Target, MRFHSEAAFAVRARGHPNVRARHRTTMEVTRDDYLTERGDCILAIEADAACSDVPDWLREHLRSGGWVLIELEVETEGGGGGEAFSFRARGDPRLTLASDRSIVIRRSSYVDDRTLAVLAEAAAADVPRSMVRALRAGARLTLTVRPLVGGAGAEGDHRNP
Starting binder, MKYSKKYFILLEILKELKKLLKKLEKEYKKTGDQETGIEIDEVLEIIPIVEHKIDEEERKARQ

The target is a DUF371 domain-containing protein from an archaeon of the Thermoproteota. The binder is a small protein whose two helices are joined by a loop. Every structure and every outcome below is computed by a prediction model; nothing has been measured in an assay.

The site on the target is rich in arginine: Arg24, Arg38, Arg101, Arg106, Arg107 and Arg114. Among them lie Tyr34 and Tyr110, polar residues such as His23, Asp32 and Thr36, and a greasy patch around Leu35 and Ile42. The binder's second helix makes most of the contacts. In the starting model, its Gln34 hydrogen-bonds to the target's Asp32, its Glu35 and Glu42 pair with Arg38, its Asp41 pairs with Arg106 and Arg114, and its Glu45 pairs with Arg24. From the first helix, Glu25 hydrogen-bonds to the target's Tyr110.

Each candidate changes the parent, the best design so far, and replaces it only if predicted binding improves.

### Tyrosine at position 48

Pro48 lies on the binder's second helix and has no steady contact with the target. What does P48Y do?

Predicted binding is improved, and this candidate becomes the parent. Tyr48 now rests against the target's Thr25 and Ser108, while the binder's Asp41 also touches Cys41. The likely reason is size: a broad aromatic side chain covers surface that proline leaves bare.

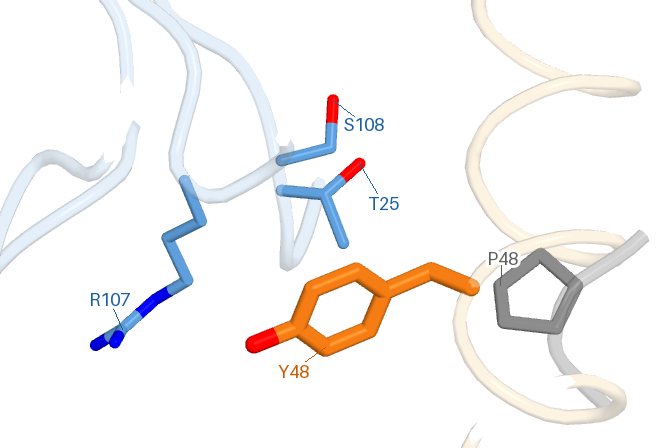
P48Y in close-up, with the old side chain gray, the new one orange and the target's Thr25, Arg107 and Ser108 blue. Each close-up shows one of several predicted models, with close polar atoms joined by dashes; a bond that most other predictions lack is treated as absent in the text.

### Phenylalanine at position 38

Ile38 of the binder sits against the target's Arg38 and Gly39. Does the larger ring of I38F help?

No: predicted binding is greatly reduced, and the parent stays. Phe38 keeps both contacts and adds Ile42, but the binder's Glu45 loses its salt bridge with the target's Arg24. That loss may contribute, though the contacts do not fully explain so large a drop.

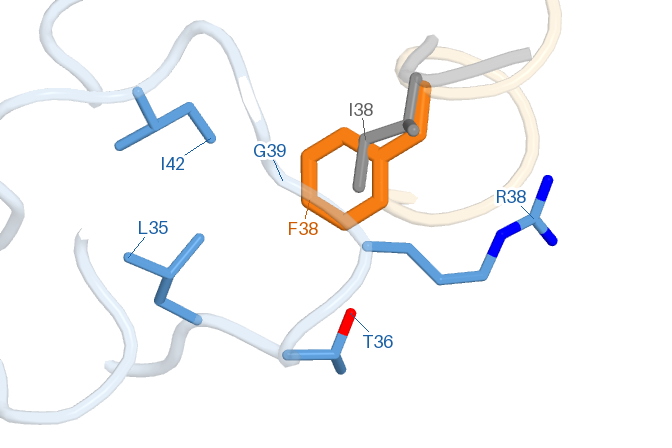
I38F beside the target's Leu35, Thr36, Arg38, Gly39 and Ile42.

### Positions 25 and 45 together

Glu25 hydrogen-bonds to the target's Tyr110. Glu45 pairs with Arg24, bonds to that residue's backbone and lies against His23. What follows from E25I with E45D?

Predicted binding is greatly reduced, so the parent is kept. The model no longer places the binder with confidence, leaving no new contacts to read. Isoleucine's nonpolar side chain cannot replace the hydrogen bond to Tyr110, which may matter, but the two mutations are not separated.

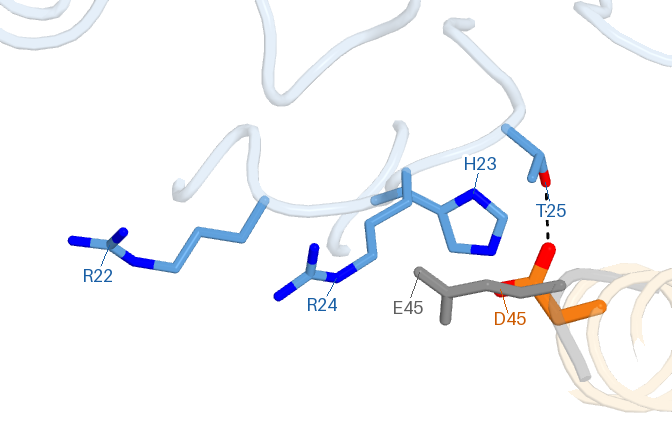
E45D beside the target's Arg22, His23, Arg24 and Thr25.

### Positions 32, 40 and 42 together

In the parent, the backbone of Gly32 hydrogen-bonds to the target's Arg101, Ile40 only grazes Tyr110 and Arg114, and Glu42 pairs with Arg38. How does the candidate with G32Y, I40Y and E42M fare?

Predicted binding is greatly reduced, and the parent remains. The binder settles in a different pose: Tyr32 has no steady contact, Tyr40 meets the target's His23 and Thr25, and Met42 meets Tyr110. The added bulk may help displace the binder, but no single mutation can be blamed.

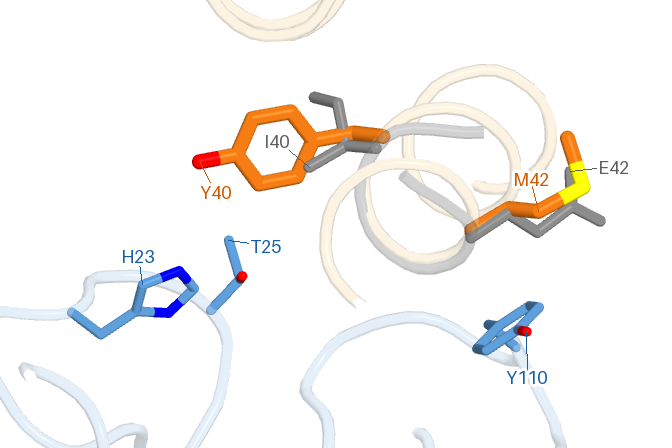
I40Y and E42M near the target's His23, Thr25 and Tyr110, with the old binder laid onto the new pose.

### Positions 8, 38 and 41 together

I38F returns, now with F8Y and D41E. Can its company change the result?

It can: predicted binding is improved, and this candidate is the new parent. Phe38 reaches the target's Leu35 and Ile42 as well as Arg38 and Gly39. Glu41 keeps the salt bridges with Arg106 and Arg114 and gains a hydrogen bond to Thr26, although it lies near the like-charged Asp112. Position 8 has no steady contact either way. The longer acid may suit this spot, but the gain belongs to the set.

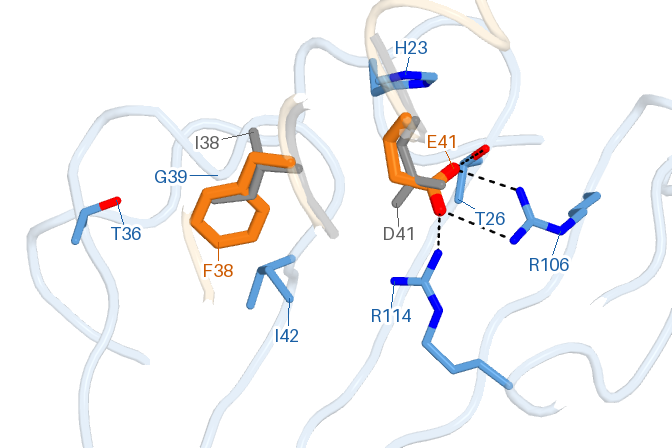
D41E and I38F with the target's His23, Thr26, Thr36, Gly39, Ile42, Arg106 and Arg114.

### Tryptophan at position 34

The side chain of Gln34 hydrogen-bonds to the target's Asp32 and to the backbone of Tyr34 and Thr36. What happens with Q34W?

Predicted binding is greatly reduced, and the parent holds. Trp34 lies against the target's Asp32, Tyr34 and Ile42, yet all those hydrogen bonds are gone. A large, mostly nonpolar side chain is probably a poor substitute for a compact polar one here.

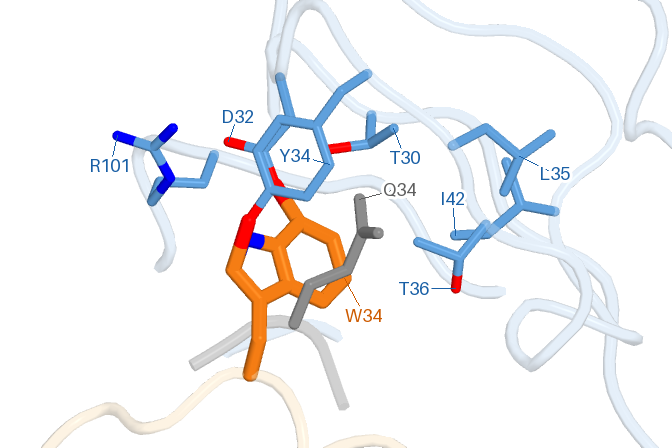
Q34W among the target's Thr30, Asp32, Tyr34, Leu35, Thr36, Ile42 and Arg101.

### Positions 36 and 42 together

Thr36 of the binder has no steady contact, while Glu42 pairs with the target's Arg38. Is that salt bridge missed when T36V and E42N are made?

Apparently not: predicted binding is essentially unchanged, and the parent is retained. Val36 is as idle as Thr36, and Asn42 merely grazes the target's His23. The binder's Glu35 also pairs with Arg38, so the second negative charge may be largely redundant.

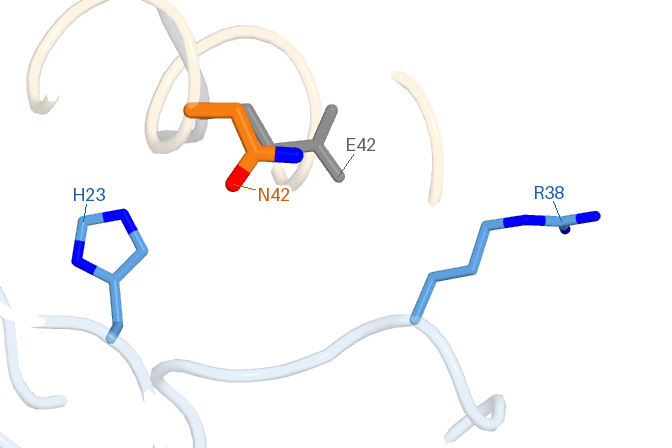
E42N beside the target's His23 and Arg38.

### Aspartate at position 48

In the current parent, Tyr48 lies against the target's Thr25, Arg107 and Ser108. Could the small acid of Y48D serve instead, with arginine so near?

Predicted binding is greatly reduced; the parent stands. Asp48 makes no steady contact, not even with Arg107. Nearby, Glu41 loses its hydrogen bonds to the target's His23 and Thr26, and Glu45 exchanges its bond to the backbone of Arg24 for one to His23. Asp48 is probably too small to cover what the aromatic ring covered.

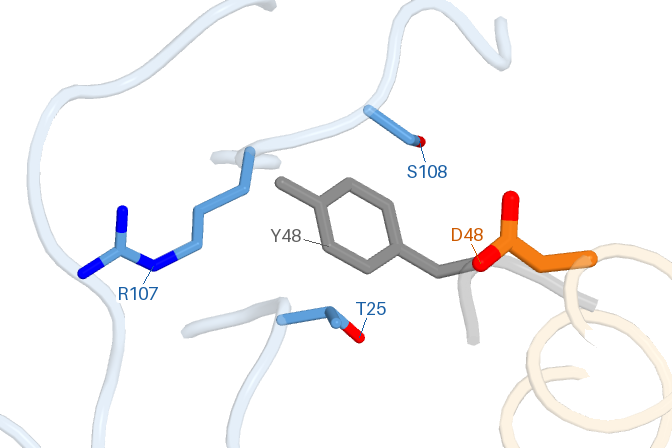
Y48D beside the target's Thr25, Arg107 and Ser108.

### Positions 21, 25 and 34 together

Leu21 rests on the target's Tyr110, Glu25 hydrogen-bonds to the same residue, and Gln34 bonds to Asp32. What do L21Q, E25D and Q34E do as a set?

Predicted binding is greatly reduced, so the parent continues. There is no reliable placement of the binder from which to read new contacts. One plausible factor is charge: Glu34 would bring a negative group to the target's negative Asp32. The set does not show which mutation matters most.

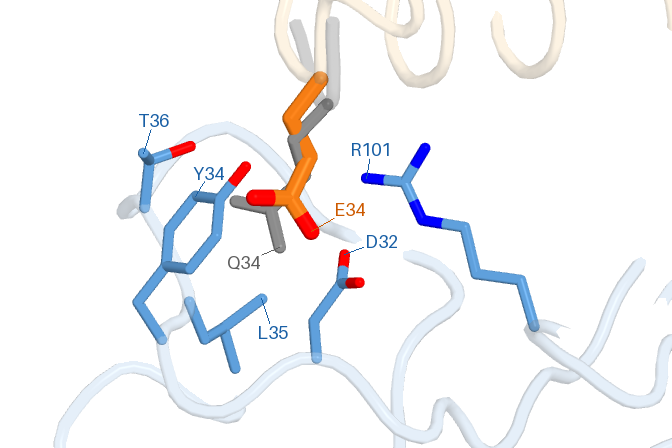
Q34E near the target's Asp32, Tyr34, Leu35, Thr36 and Arg101, with the variant laid onto the earlier design's pose.

### Positions 37, 38 and 41 together

Gly37 barely meets the target's Arg114, Phe38 covers the patch around Leu35 and Ile42, and Glu41 pairs with Arg106 and Arg114. How does the parent tolerate G37Y, F38K and E41F?

Badly: predicted binding is greatly reduced, and the parent is unchanged. The binder's position becomes uncertain. The charges now suit an arginine-rich site poorly, since Lys38 adds a positive group and Phe41 removes a negative one. That is a likely cause, not an isolated one.

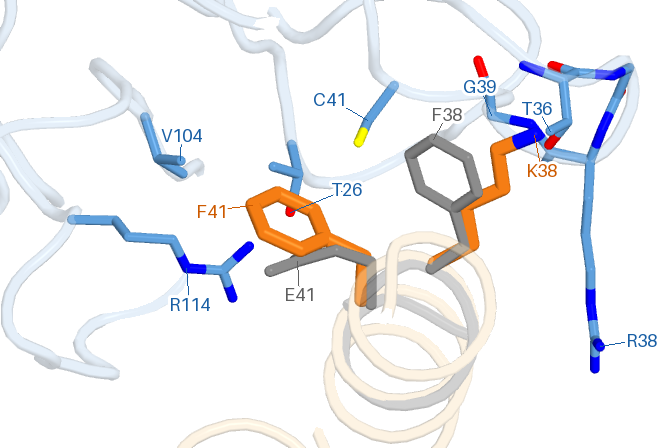
E41F and F38K near the target's Thr26, Thr36, Glu37, Arg38, Gly39, Cys41, Val104 and Arg114, with the variant laid onto the earlier design's pose.

### Positions 34, 37 and 45 together

Here Q34L, G37Q and E45Y are combined. Can new contacts make up for the polar ones they replace?

Predicted binding is plainly reduced, and the parent stays in place. Leu34 still touches the target's Tyr34 but loses every hydrogen bond Gln34 made. Gln37 gains contact with Arg114. Tyr45 hydrogen-bonds to Arg24 and meets Thr25, but its salt bridge with Arg24 is gone. The lost polar and charged contacts probably outweigh the gains, though the shares are unknown.

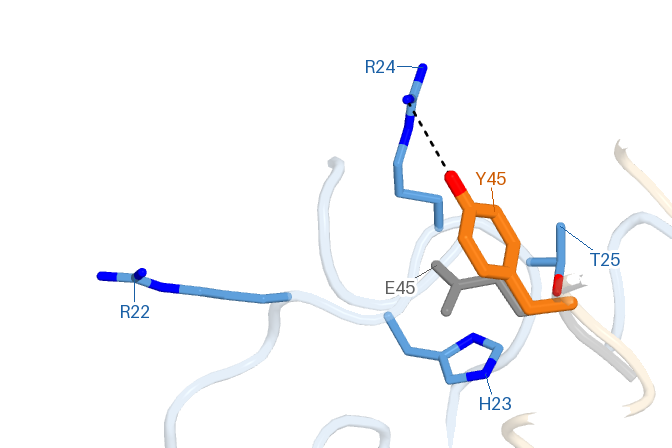
E45Y beside the target's Arg22, His23, Arg24 and Thr25.

### Positions 37 and 42 together

E42N is tried again, this time with G37S. Does the new partner matter?

Predicted binding is improved, and this candidate becomes the parent. Ser37 grazes the target's Arg114 just as Gly37 did, while Asn42 gives up the salt bridge with Arg38 for a light touch on His23. These contacts do not explain the gain, and G37S has not been tested alone.

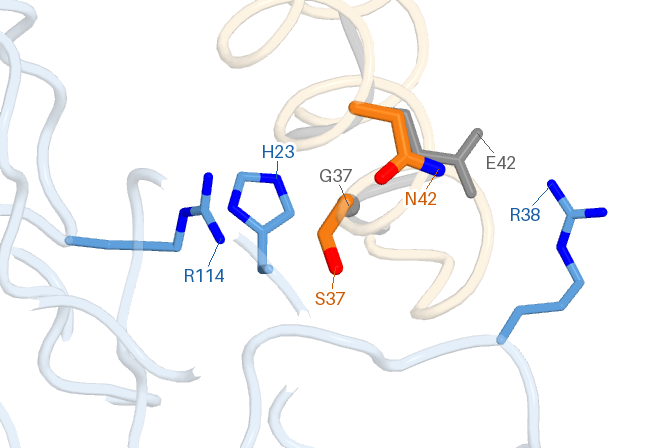
E42N and G37S with the target's His23, Arg38 and Arg114.

### Positions 39, 53 and 54 together

Glu39 just reaches the target's Arg38; Lys53 and Ile54 have no steady contact. What do E39D, K53M and I54M bring?

Predicted binding is essentially unchanged, and the parent is kept. Asp39 forms a salt bridge with Arg38, and the backbone of Glu35 gains a hydrogen bond to it. Both methionines remain without steady contacts. Since Glu35 already pairs with Arg38, another negative partner may add little.

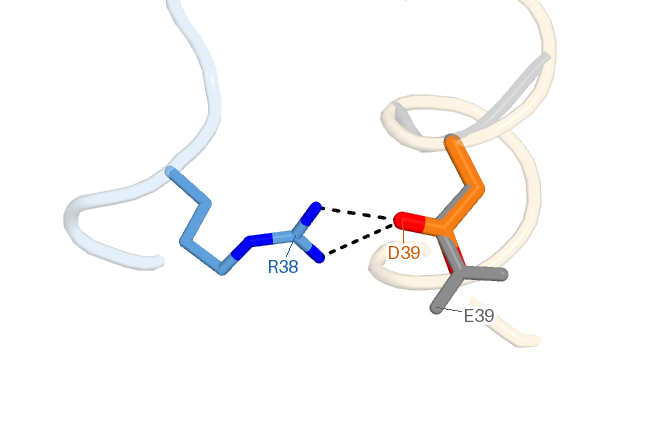
E39D beside the target's Arg38.

### Positions 22, 33 and 49 together

Ile49 lightly touches the target's Arg24, while Lys22 and Asp33 have no steady contact. Do K22R, D33K and I49D strengthen the design?

Predicted binding holds steady, so the parent does too. Asp49 forms a salt bridge with Arg24, positions 22 and 33 stay idle, and Glu35 loses its contact with the target's Thr36. Glu45 already pairs with Arg24, which may be why a second acid brings no benefit.

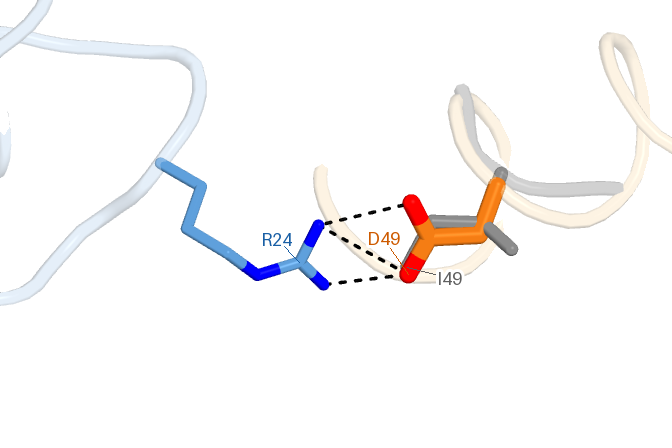
I49D beside the target's Arg24.

### Positions 28, 38 and 41 together

In the parent, Tyr28 hydrogen-bonds to the target's Arg101. What becomes of the interface with Y28E, F38I and E41T?

Predicted binding is greatly reduced, and the parent remains. Glu28 pairs with the target's Arg114 but sits near Asp112. Ile38 loses Leu35 and Ile42. Thr41 keeps its backbone hydrogen bond to His23 but loses the salt bridges with Arg106 and Arg114. A neutral side chain cannot replace those charge pairs, a probable part of the drop.

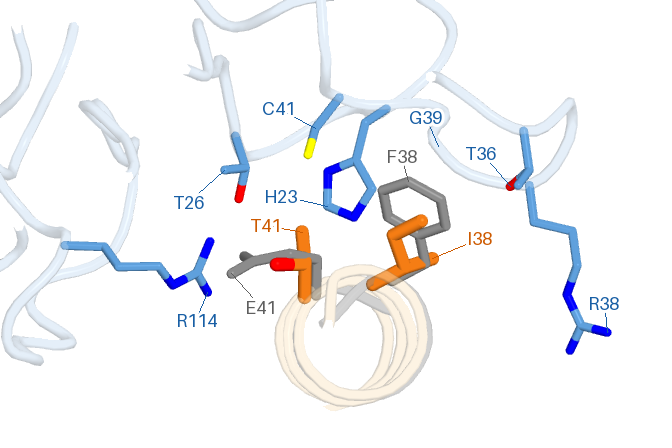
E41T and F38I with the target's His23, Thr26, Thr36, Arg38, Gly39, Cys41 and Arg114.

### Aspartate at position 49

I49D is now made alone. Does its salt bridge with the target's Arg24 count for more without other mutations?

Predicted binding is again essentially unchanged, and the parent is not replaced. The salt bridge forms, but as before it may merely duplicate the pairing from Glu45.

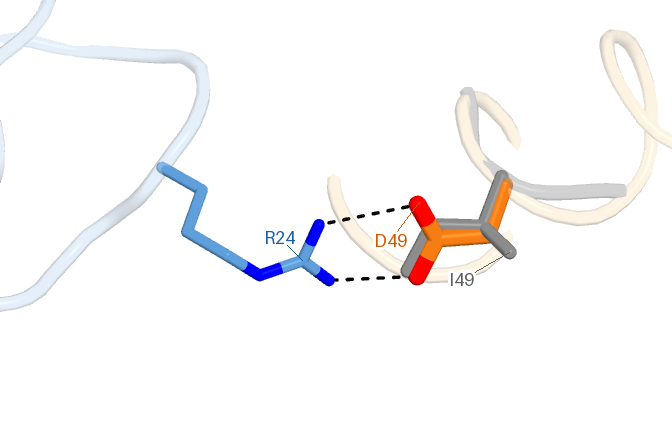
I49D, made alone, beside the target's Arg24.

### What this target wants from a binder

The parent left standing is the overall best, with predicted binding much improved over the start. It carries F8Y, G37S, I38F, D41E, E42N and P48Y.

Final binder, MKYSKKYYILLEILKELKKLLKKLEKEYKKTGDQETSFEIENVLEIIYIVEHKIDEEERKARQ

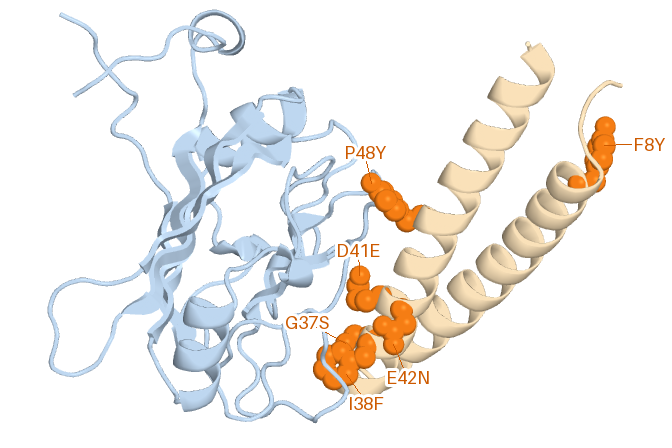
The whole final complex, with the target pale blue, the binder pale orange and the side chains that differ from the start as orange spheres.

The predictions favor a second helix that matches polar, charged and aromatic side chains to separate parts of the site. The clearest lesson is at position 48, where tyrosine beats both proline and aspartate in single changes. Position 34 favors glutamine, which hydrogen-bonds around the target's Asp32 and Tyr34; tryptophan alone is much worse, and leucine and glutamate appear only in sets that fail.

Position 41 appears to want an acid facing Arg106 and Arg114. Glutamate arrives in a successful set, while phenylalanine and threonine occur in failing ones. Glutamate also looks worth keeping at position 45, near Arg24, and at position 25, near Tyr110, though their replacements were never tested alone.

Phenylalanine at position 38 depends on context: it hurts alone but belongs to a winning set with F8Y and D41E. Position 42 tolerates asparagine in two sets, so its salt bridge seems dispensable.

The predictions advise against giving up the hydrogen bonds of Gln34 for bulk, or placing positive charge among the arginines. They also suggest that extra acids beside an arginine already paired, as at positions 39 and 49, bring little.